# Fitting an antibody Fv to succinate dehydrogenase assembly factor 1

An acidic, largely helical surface poses a chemical problem: a binder must replace the water around its carboxylates while also accommodating the basic, aromatic and aliphatic side chains between them. Here that surface belongs to mitochondrial succinate dehydrogenase assembly factor 1 from Trichosporonaceae. All structures and binding effects are computed, not measured.

Target sequence: MARTGLQKEVIELYRRGVRNAMSKAPDQREAFLIHLRYTFRHPPLTPRDFTAIEHQIRRFRRTLEMLSEPSTQRIGLSDDMRYWWANEVERAHARAAIAEMKKAKAAKEASSEV

Starting Fv: VH: EVQLQQSGPELVKPGASVKMSCKASGYTSSVNFMHWVKQKPGQGLEWIGYIVLLDGYTKYNEKFKGKATLTSDKSSSTAYMELSSLTSEDSAVYYCARNLNPDYWGQGTLVTVSA VL: DIVMTQSPATLSVTPGDRVSLSCRASQSVGNNLHWYRQKSHESPRLLIKYASELQSGIPSRFSGSGSGSDFTLSINSVEPEDVGVYYCQNFYNFKATFGSGTKLEIK

The two are predicted to dock like this:
Amino acid sequence: MARTGLQKEVIELYRRGVRNAMSKAPDQREAFLIHLRYTFRHPPLTPRDFTAIEHQIRRFRRTLEMLSEPSTQRIGLSDDMRYWWANEVERAHARAAIAEMKKAKAAKEASSEV
Amino acid sequence: EVQLQQSGPELVKPGASVKMSCKASGYTSSVNFMHWVKQKPGQGLEWIGYIVLLDGYTKYNEKFKGKATLTSDKSSSTAYMELSSLTSEDSAVYYCARNLNPDYWGQGTLVTVSA
Amino acid sequence: DIVMTQSPATLSVTPGDRVSLSCRASQSVGNNLHWYRQKSHESPRLLIKYASELQSGIPSRFSGSGSGSDFTLSINSVEPEDVGVYYCQNFYNFKATFGSGTKLEIK
């Protein structure tokens, strides 16, 4: 029951964060999304440490409130956030390239069976 | 496949400036570290700095502050480096490299400073 | 600033030899140490990242080891195509540093 309530709160906070990021000017949306995603994922949490999880939720809420202030229309990224996101994009691209190679190999094998 | 295409060789006089380019093609990301590396003839690699294409953020090797200026054009996925107040010590091949930890290097731009 | 020291500066070998190239950092860089080979008139090519991760398309005779401040690139049976200059590179506090290089030659 309490863990389900925490899960719902986290999902709602993240969803609100995305809506806030999408409300910014087009040239700023990506920076707000990167900041949000980084803050959501760091520091990584261990399961069962409910005190640490609850502290992280409070920290994430405070960050979201700051980002949602009407005066906050631009945001800077830290070196850590920039480098983290660049690696996430590289990993996603690598996974997609492997999937396309598997599709192409399967299609070539299927056509040669005729 | 990612490719980095650098601008052609430059022959310039001492005291002048030169601006070279590095264009990324293939898959590109709005958050992309473009590094610049100097190599004098017969010598090793020397890191100049990087620019992040997302927001134009730069970081420089202290040795090259005042010598090199990094800029970018996010819409064309192009990074630029300008070298100022050229001397014979600036004669080198200059490489761009995307995210040094994957191996995507340009072919190099030869700069020759000659009186 | 981190100083990267590579040794030896030049290594002359016979094909089939096992060789080891050393790279030492002036302070700990964890495993944030990468190895490149540059053949004559070519751009550098990444061989190994994060001290020991062999890159796709690089022959299995290449390996990397070490952590902290002492790193080694090994070639267990040198081939003539391995001639070139080998550089180590770290990325510490979002600044890159290249080592001085080791030139590998065939006798």

Numbering is sequential along each chain. Binder residues are marked heavy or light, and each candidate is compared with the parent, the best design so far.

## 1. Heavy Y57H

Heavy Y57H, in CDR-H2, is predicted to be helpful. Like tyrosine, histidine hydrogen-bonds to target Asp79 and rests against Arg82, though it makes less packing contact with Asp79. These contacts do not explain the gain. The candidate becomes the parent.

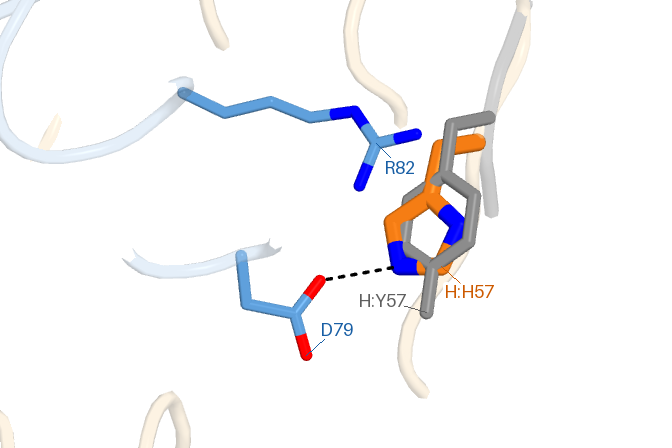
Heavy Y57H beside target Asp79 and Arg82, with the old side chain gray, the new one orange and target residues blue. Dashes in these pictures mark polar contacts in a single prediction; the text follows the consensus of the predictions, so the two can differ.

## 2. Light F91N

With light F91N, in CDR-L3, predicted binding is unchanged. The small amide gives up phenylalanine's contact with target Tyr83, while heavy Leu100 gains one with target Asn87. The ring appears dispensable, but the parent keeps it.

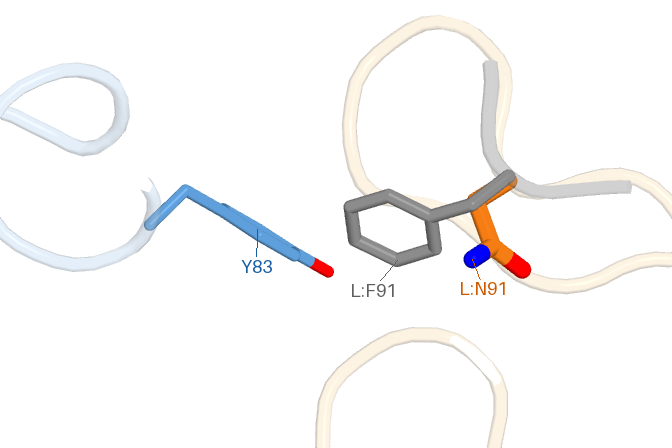
Light F91N near target Tyr83.

## 3. Light F94E

Light F94E is predicted to be severely deleterious. Phenylalanine in this CDR-L3 position lies across target Asp79, Asp80 and Tyr83; with glutamate, the complex cannot be modelled reliably. Losing the ring and placing a negative charge beside the aspartates could both contribute. Light Phe94 stays.

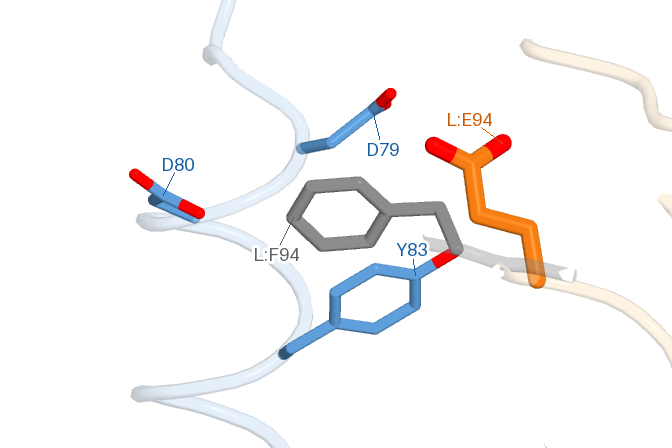
Light F94E with target Asp79, Asp80 and Tyr83.

## 4. Heavy D55V and L100V

Together, heavy D55V and L100V come out far behind in the prediction. In the parent, heavy Asp55 in CDR-H2 forms a salt bridge with target Arg82, and heavy Leu100 in CDR-H3 touches target Tyr83 and Ala86. The candidate has no dependable binding geometry. Valine cannot pair with arginine's charge, a plausible cause, but this comparison cannot separate the mutations. Both are dropped.

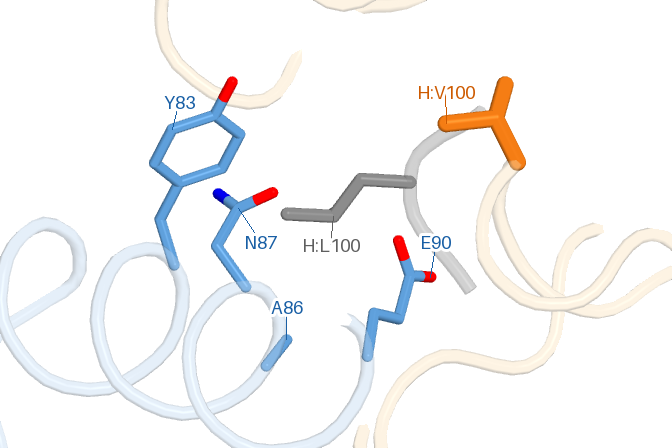
Heavy L100V laid onto the earlier design's pose, with target Tyr83, Ala86, Asn87 and Glu90.

## 5. Heavy F33Y

Predicted affinity is higher with heavy F33Y. The CDR-H1 ring stays against target Arg82 and Ala86, and its contact with Tyr83 becomes a hydrogen bond to the backbone. The added hydroxyl probably helps by finding a polar partner at little cost in fit. This is the new parent.

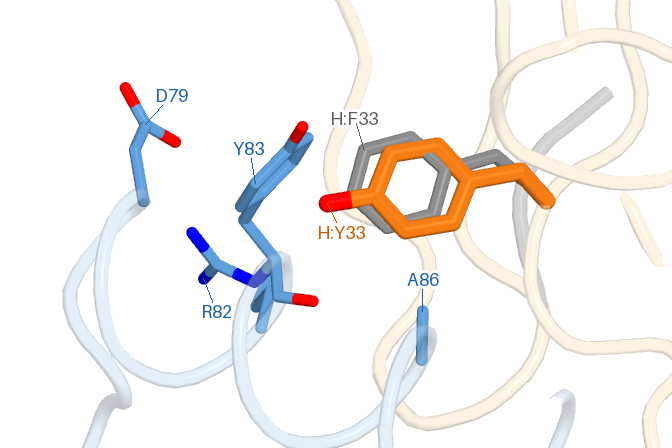
Heavy F33Y among target Asp79, Arg82, Tyr83 and Ala86.

## 6. Heavy Y27Q

Heavy Y27Q, in CDR-H1, is predicted to be neutral. Glutamine preserves tyrosine's contact with target His93 and adds a hydrogen bond to it. That bond may merely repay the cost of removing water from the amide. The parent retains tyrosine.

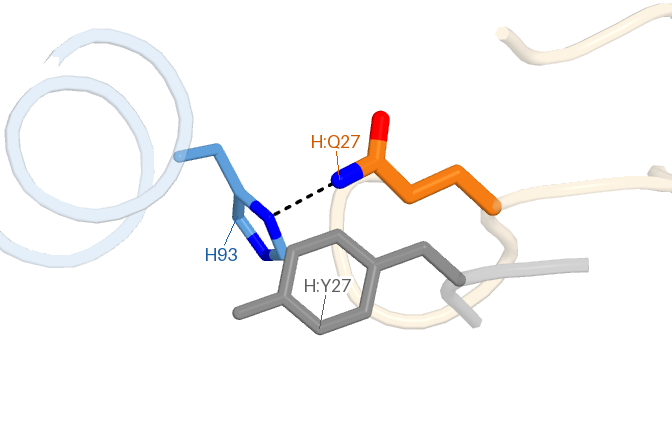
Heavy Y27Q beside target His93.

## 7. Heavy Y27I and light Y50W

Combining heavy Y27I with light Y50W leaves predicted binding about the same. Isoleucine loses the contact with target His93. In CDR-L2, tryptophan gives up tyrosine's hydrogen bond to target Asn87 and only grazes Tyr83 and Asn87. Neither original interaction seems essential, although opposing effects could be hidden. Neither mutation is kept.

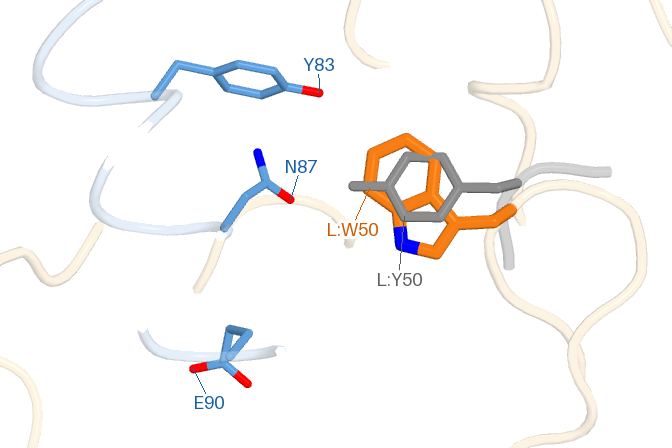
Light Y50W near target Tyr83, Asn87 and Glu90.

## 8. Light K49R

The framework mutation light K49R is predicted to be harmless. Neither lysine nor arginine engages the target consistently, and the charge is conserved, so little changes at the interface. The parent stands.

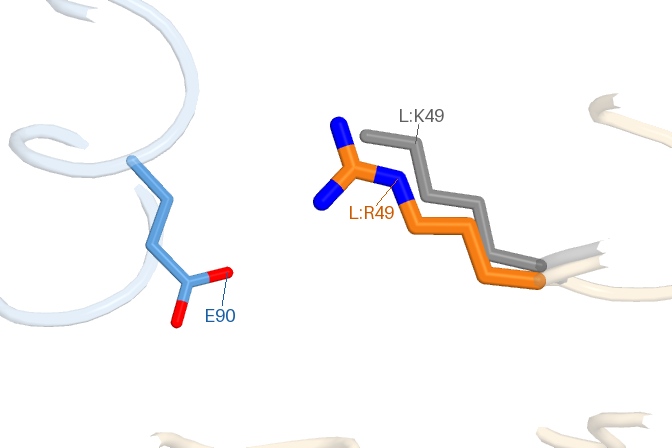
Light K49R with target Glu90.

## 9. Heavy V31A and L100T

Heavy V31A with L100T comes out ahead in the prediction. In CDR-H1, heavy Val31 has no persistent target contact in this parent, whereas alanine nestles against target Ala86 and Val89. Heavy Thr100 keeps leucine's contact with target Tyr83, loses Ala86 and hydrogen-bonds to Asn87. Heavy Tyr27 also reaches target Glu90.

Smaller side chains may let the loops settle against the helix, with threonine supplying a hydroxyl for the target's amide. The credit belongs to the pair, and both pass into the new parent.

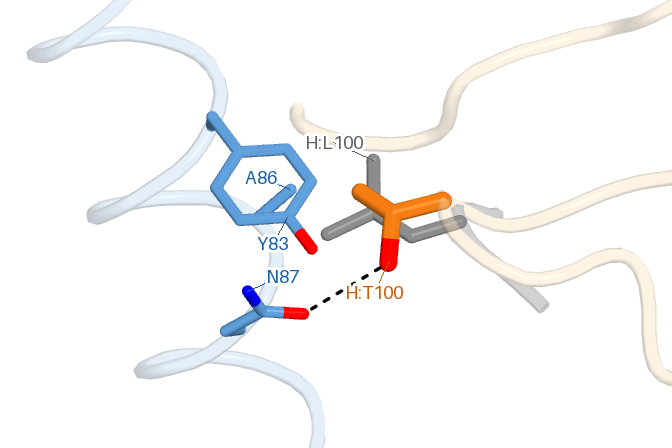
Heavy L100T with target Tyr83, Ala86 and Asn87.

## 10. Heavy K59R

For heavy K59R, in CDR-H2, the prediction is a tie with the parent. Arginine takes over lysine's salt bridge to target Asp79, suggesting that either cation serves. Lysine remains.

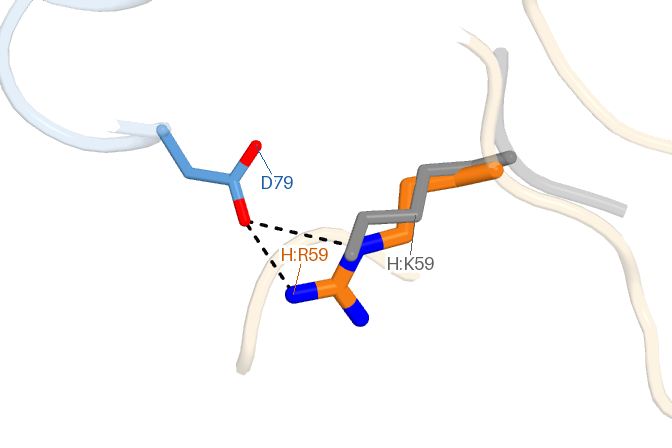
Heavy K59R beside target Asp79.

## 11. Heavy D55Q

Predicted binding is sharply reduced by heavy D55Q. Aspartate sits against target Arg82 and pairs with its charge; the longer, neutral glutamine yields no trustworthy model of the complex. This single mutation supports the inference that a short acidic side chain matters here, consistent with the earlier valine candidate. Heavy Asp55 is retained.

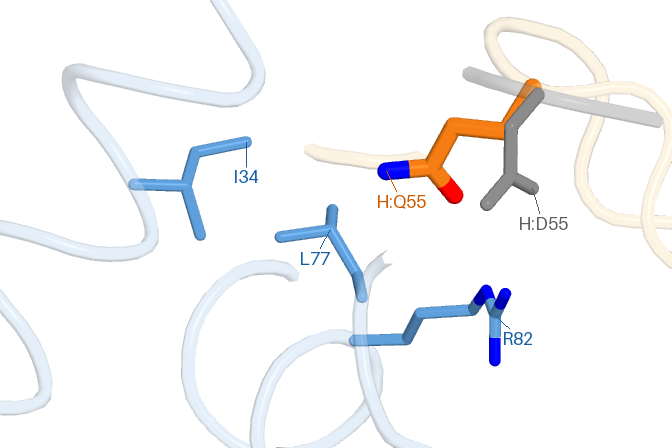
Heavy D55Q laid onto the earlier design's pose, with target Ile34, Leu77 and Arg82.

## 12. Heavy N99G

Heavy N99G, in CDR-H3, makes no clear difference to predicted affinity. Asparagine lies against target Glu90 and hydrogen-bonds to it, while glycine scarcely reaches it. Heavy Tyr27 also loses its hold on Glu90. However, heavy Thr100 gains a backbone hydrogen bond to that glutamate and closer contact with target Ala86 and Asn87, which may compensate. The parent keeps asparagine.

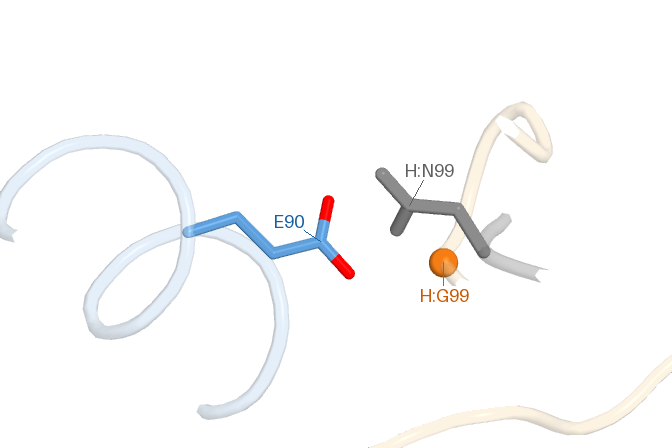
Heavy N99G near target Glu90.

## 13. Heavy S30T

The prediction for heavy S30T, in CDR-H1, is neutral. Both hydroxyls hydrogen-bond to target Glu30, and the extra methyl finds no new partner. Serine stays.

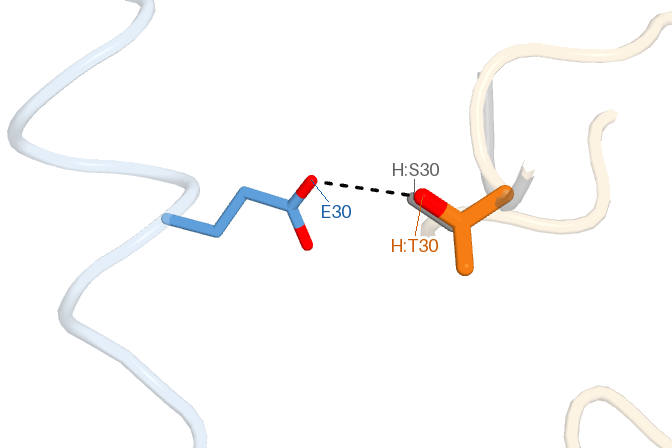
Heavy S30T beside target Glu30.

## 14. Heavy N101T

Predicted binding is unchanged by heavy N101T. Although this position lies in CDR-H3, neither side chain makes lasting contact with the target, which likely explains the indifference. The mutation is not carried forward.

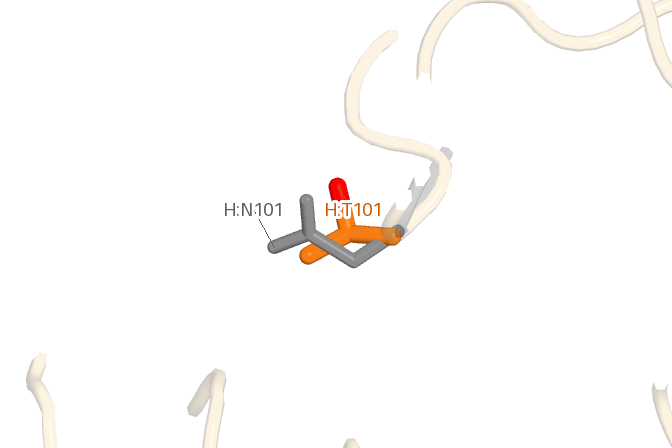
Heavy N101T, with no target residue close enough to draw.

## 15. Heavy H57W

Heavy H57W comes out level in the prediction. The indole reproduces histidine's hydrogen bond to target Asp79 and its contact with Arg82, while heavy Asp55 loses some packing against that arginine. Since a larger ring is tolerated, reduced bulk alone is unlikely to explain histidine's advantage over tyrosine. Histidine remains.

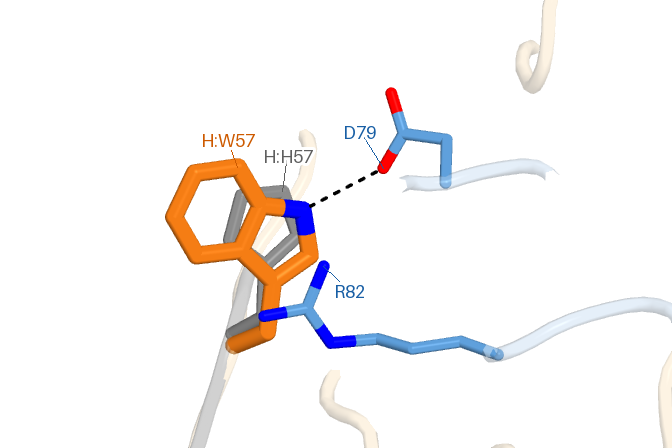
Heavy H57W with target Asp79 and Arg82.

## 16. Heavy G56D and light Q55E

Heavy G56D and light Q55E are together predicted to be harmless. These CDR-H2 and CDR-L2 positions have no stable target contacts before or after, although heavy Lys74 in the framework loses its salt bridge to target Glu30. Added negative charge seems tolerable away from direct contact. Neither mutation is adopted.

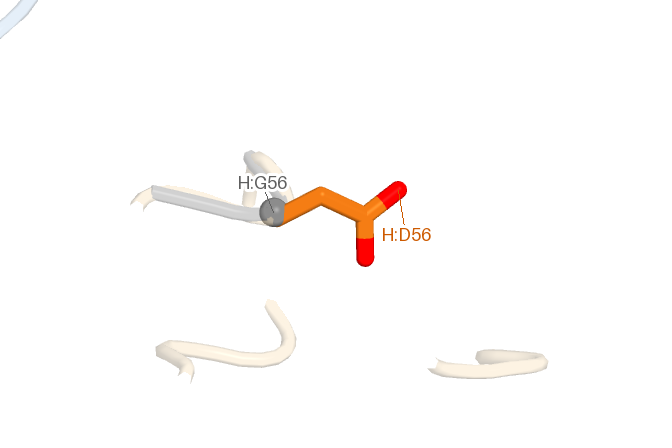
Heavy G56D, with no target residue close enough to draw.

## 17. Heavy H57N

With heavy H57N, predicted affinity holds steady. Asparagine stays against target Arg82 and hydrogen-bonds to it, replacing histidine's bond to Asp79. The position apparently requires neither a ring nor one particular polar partner. The parent is unchanged.

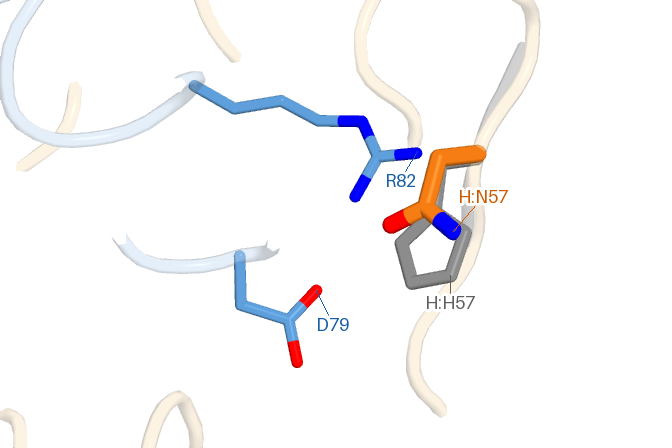
Heavy H57N with target Asp79 and Arg82.

## 18. Heavy Y27F

Heavy Y27F is predicted to be neutral. Without the hydroxyl, the ring loses its hydrogen bond and contact with target Glu90, keeps His93 and picks up Val89. Nonpolar contact may offset the lost bond, or this position may simply contribute little. Tyrosine is kept.

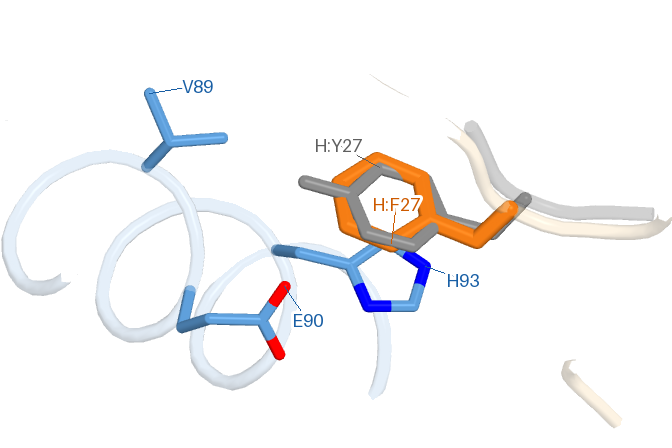
Heavy Y27F near target Val89, Glu90 and His93.

## The resulting design

The best design is candidate 9, carrying heavy V31A, F33Y, Y57H and L100T. It comes out far ahead of the starting Fv in the prediction, with moderate confidence in the modelled interface.

Final Fv: VH: EVQLQQSGPELVKPGASVKMSCKASGYTSSANYMHWVKQKPGQGLEWIGYIVLLDGHTKYNEKFKGKATLTSDKSSSTAYMELSSLTSEDSAVYYCARNTNPDYWGQGTLVTVSA VL: DIVMTQSPATLSVTPGDRVSLSCRASQSVGNNLHWYRQKSHESPRLLIKYASELQSGIPSRFSGSGSGSDFTLSINSVEPEDVGVYYCQNFYNFKATFGSGTKLEIK

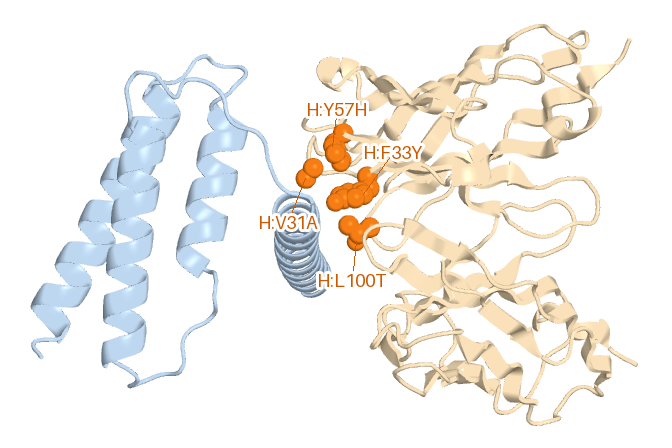
The whole final complex, with the target pale blue, the binder pale orange and side chains that differ from the start as orange spheres.

## What this target wants from a binder

The predictions favor an interface centered on the target helix from Asp79 to His93. Around target Arg82, they favor aspartate at heavy 55 and tyrosine at heavy 33, which also bonds to the backbone of target Tyr83. Target Asp79 is served by lysine or arginine at heavy 59. At heavy 57, histidine is preferred to tyrosine, with tryptophan and asparagine comparable to histidine. Light Phe94 supplies a nonpolar face over target Asp79, Asp80 and Tyr83.

Farther along, the favored combination is small heavy Ala31 against target Ala86 and Val89, with polar heavy Thr100 at target Asn87. Heavy Arg98 and Asn99 meet target Glu90, though the nearby like charge of heavy Asp103 is an untested concern. On the other flank, a hydroxyl at heavy 30 bonds to target Glu30, and heavy Leu54 touches target Ile34 and Leu77. Heavy 27, heavy 99 and light 91 tolerate the substitutions tried without gaining from them.

Above all, the predictions favor keeping the acid that faces target Arg82 and avoiding one at light 94, beside the target's own aspartates.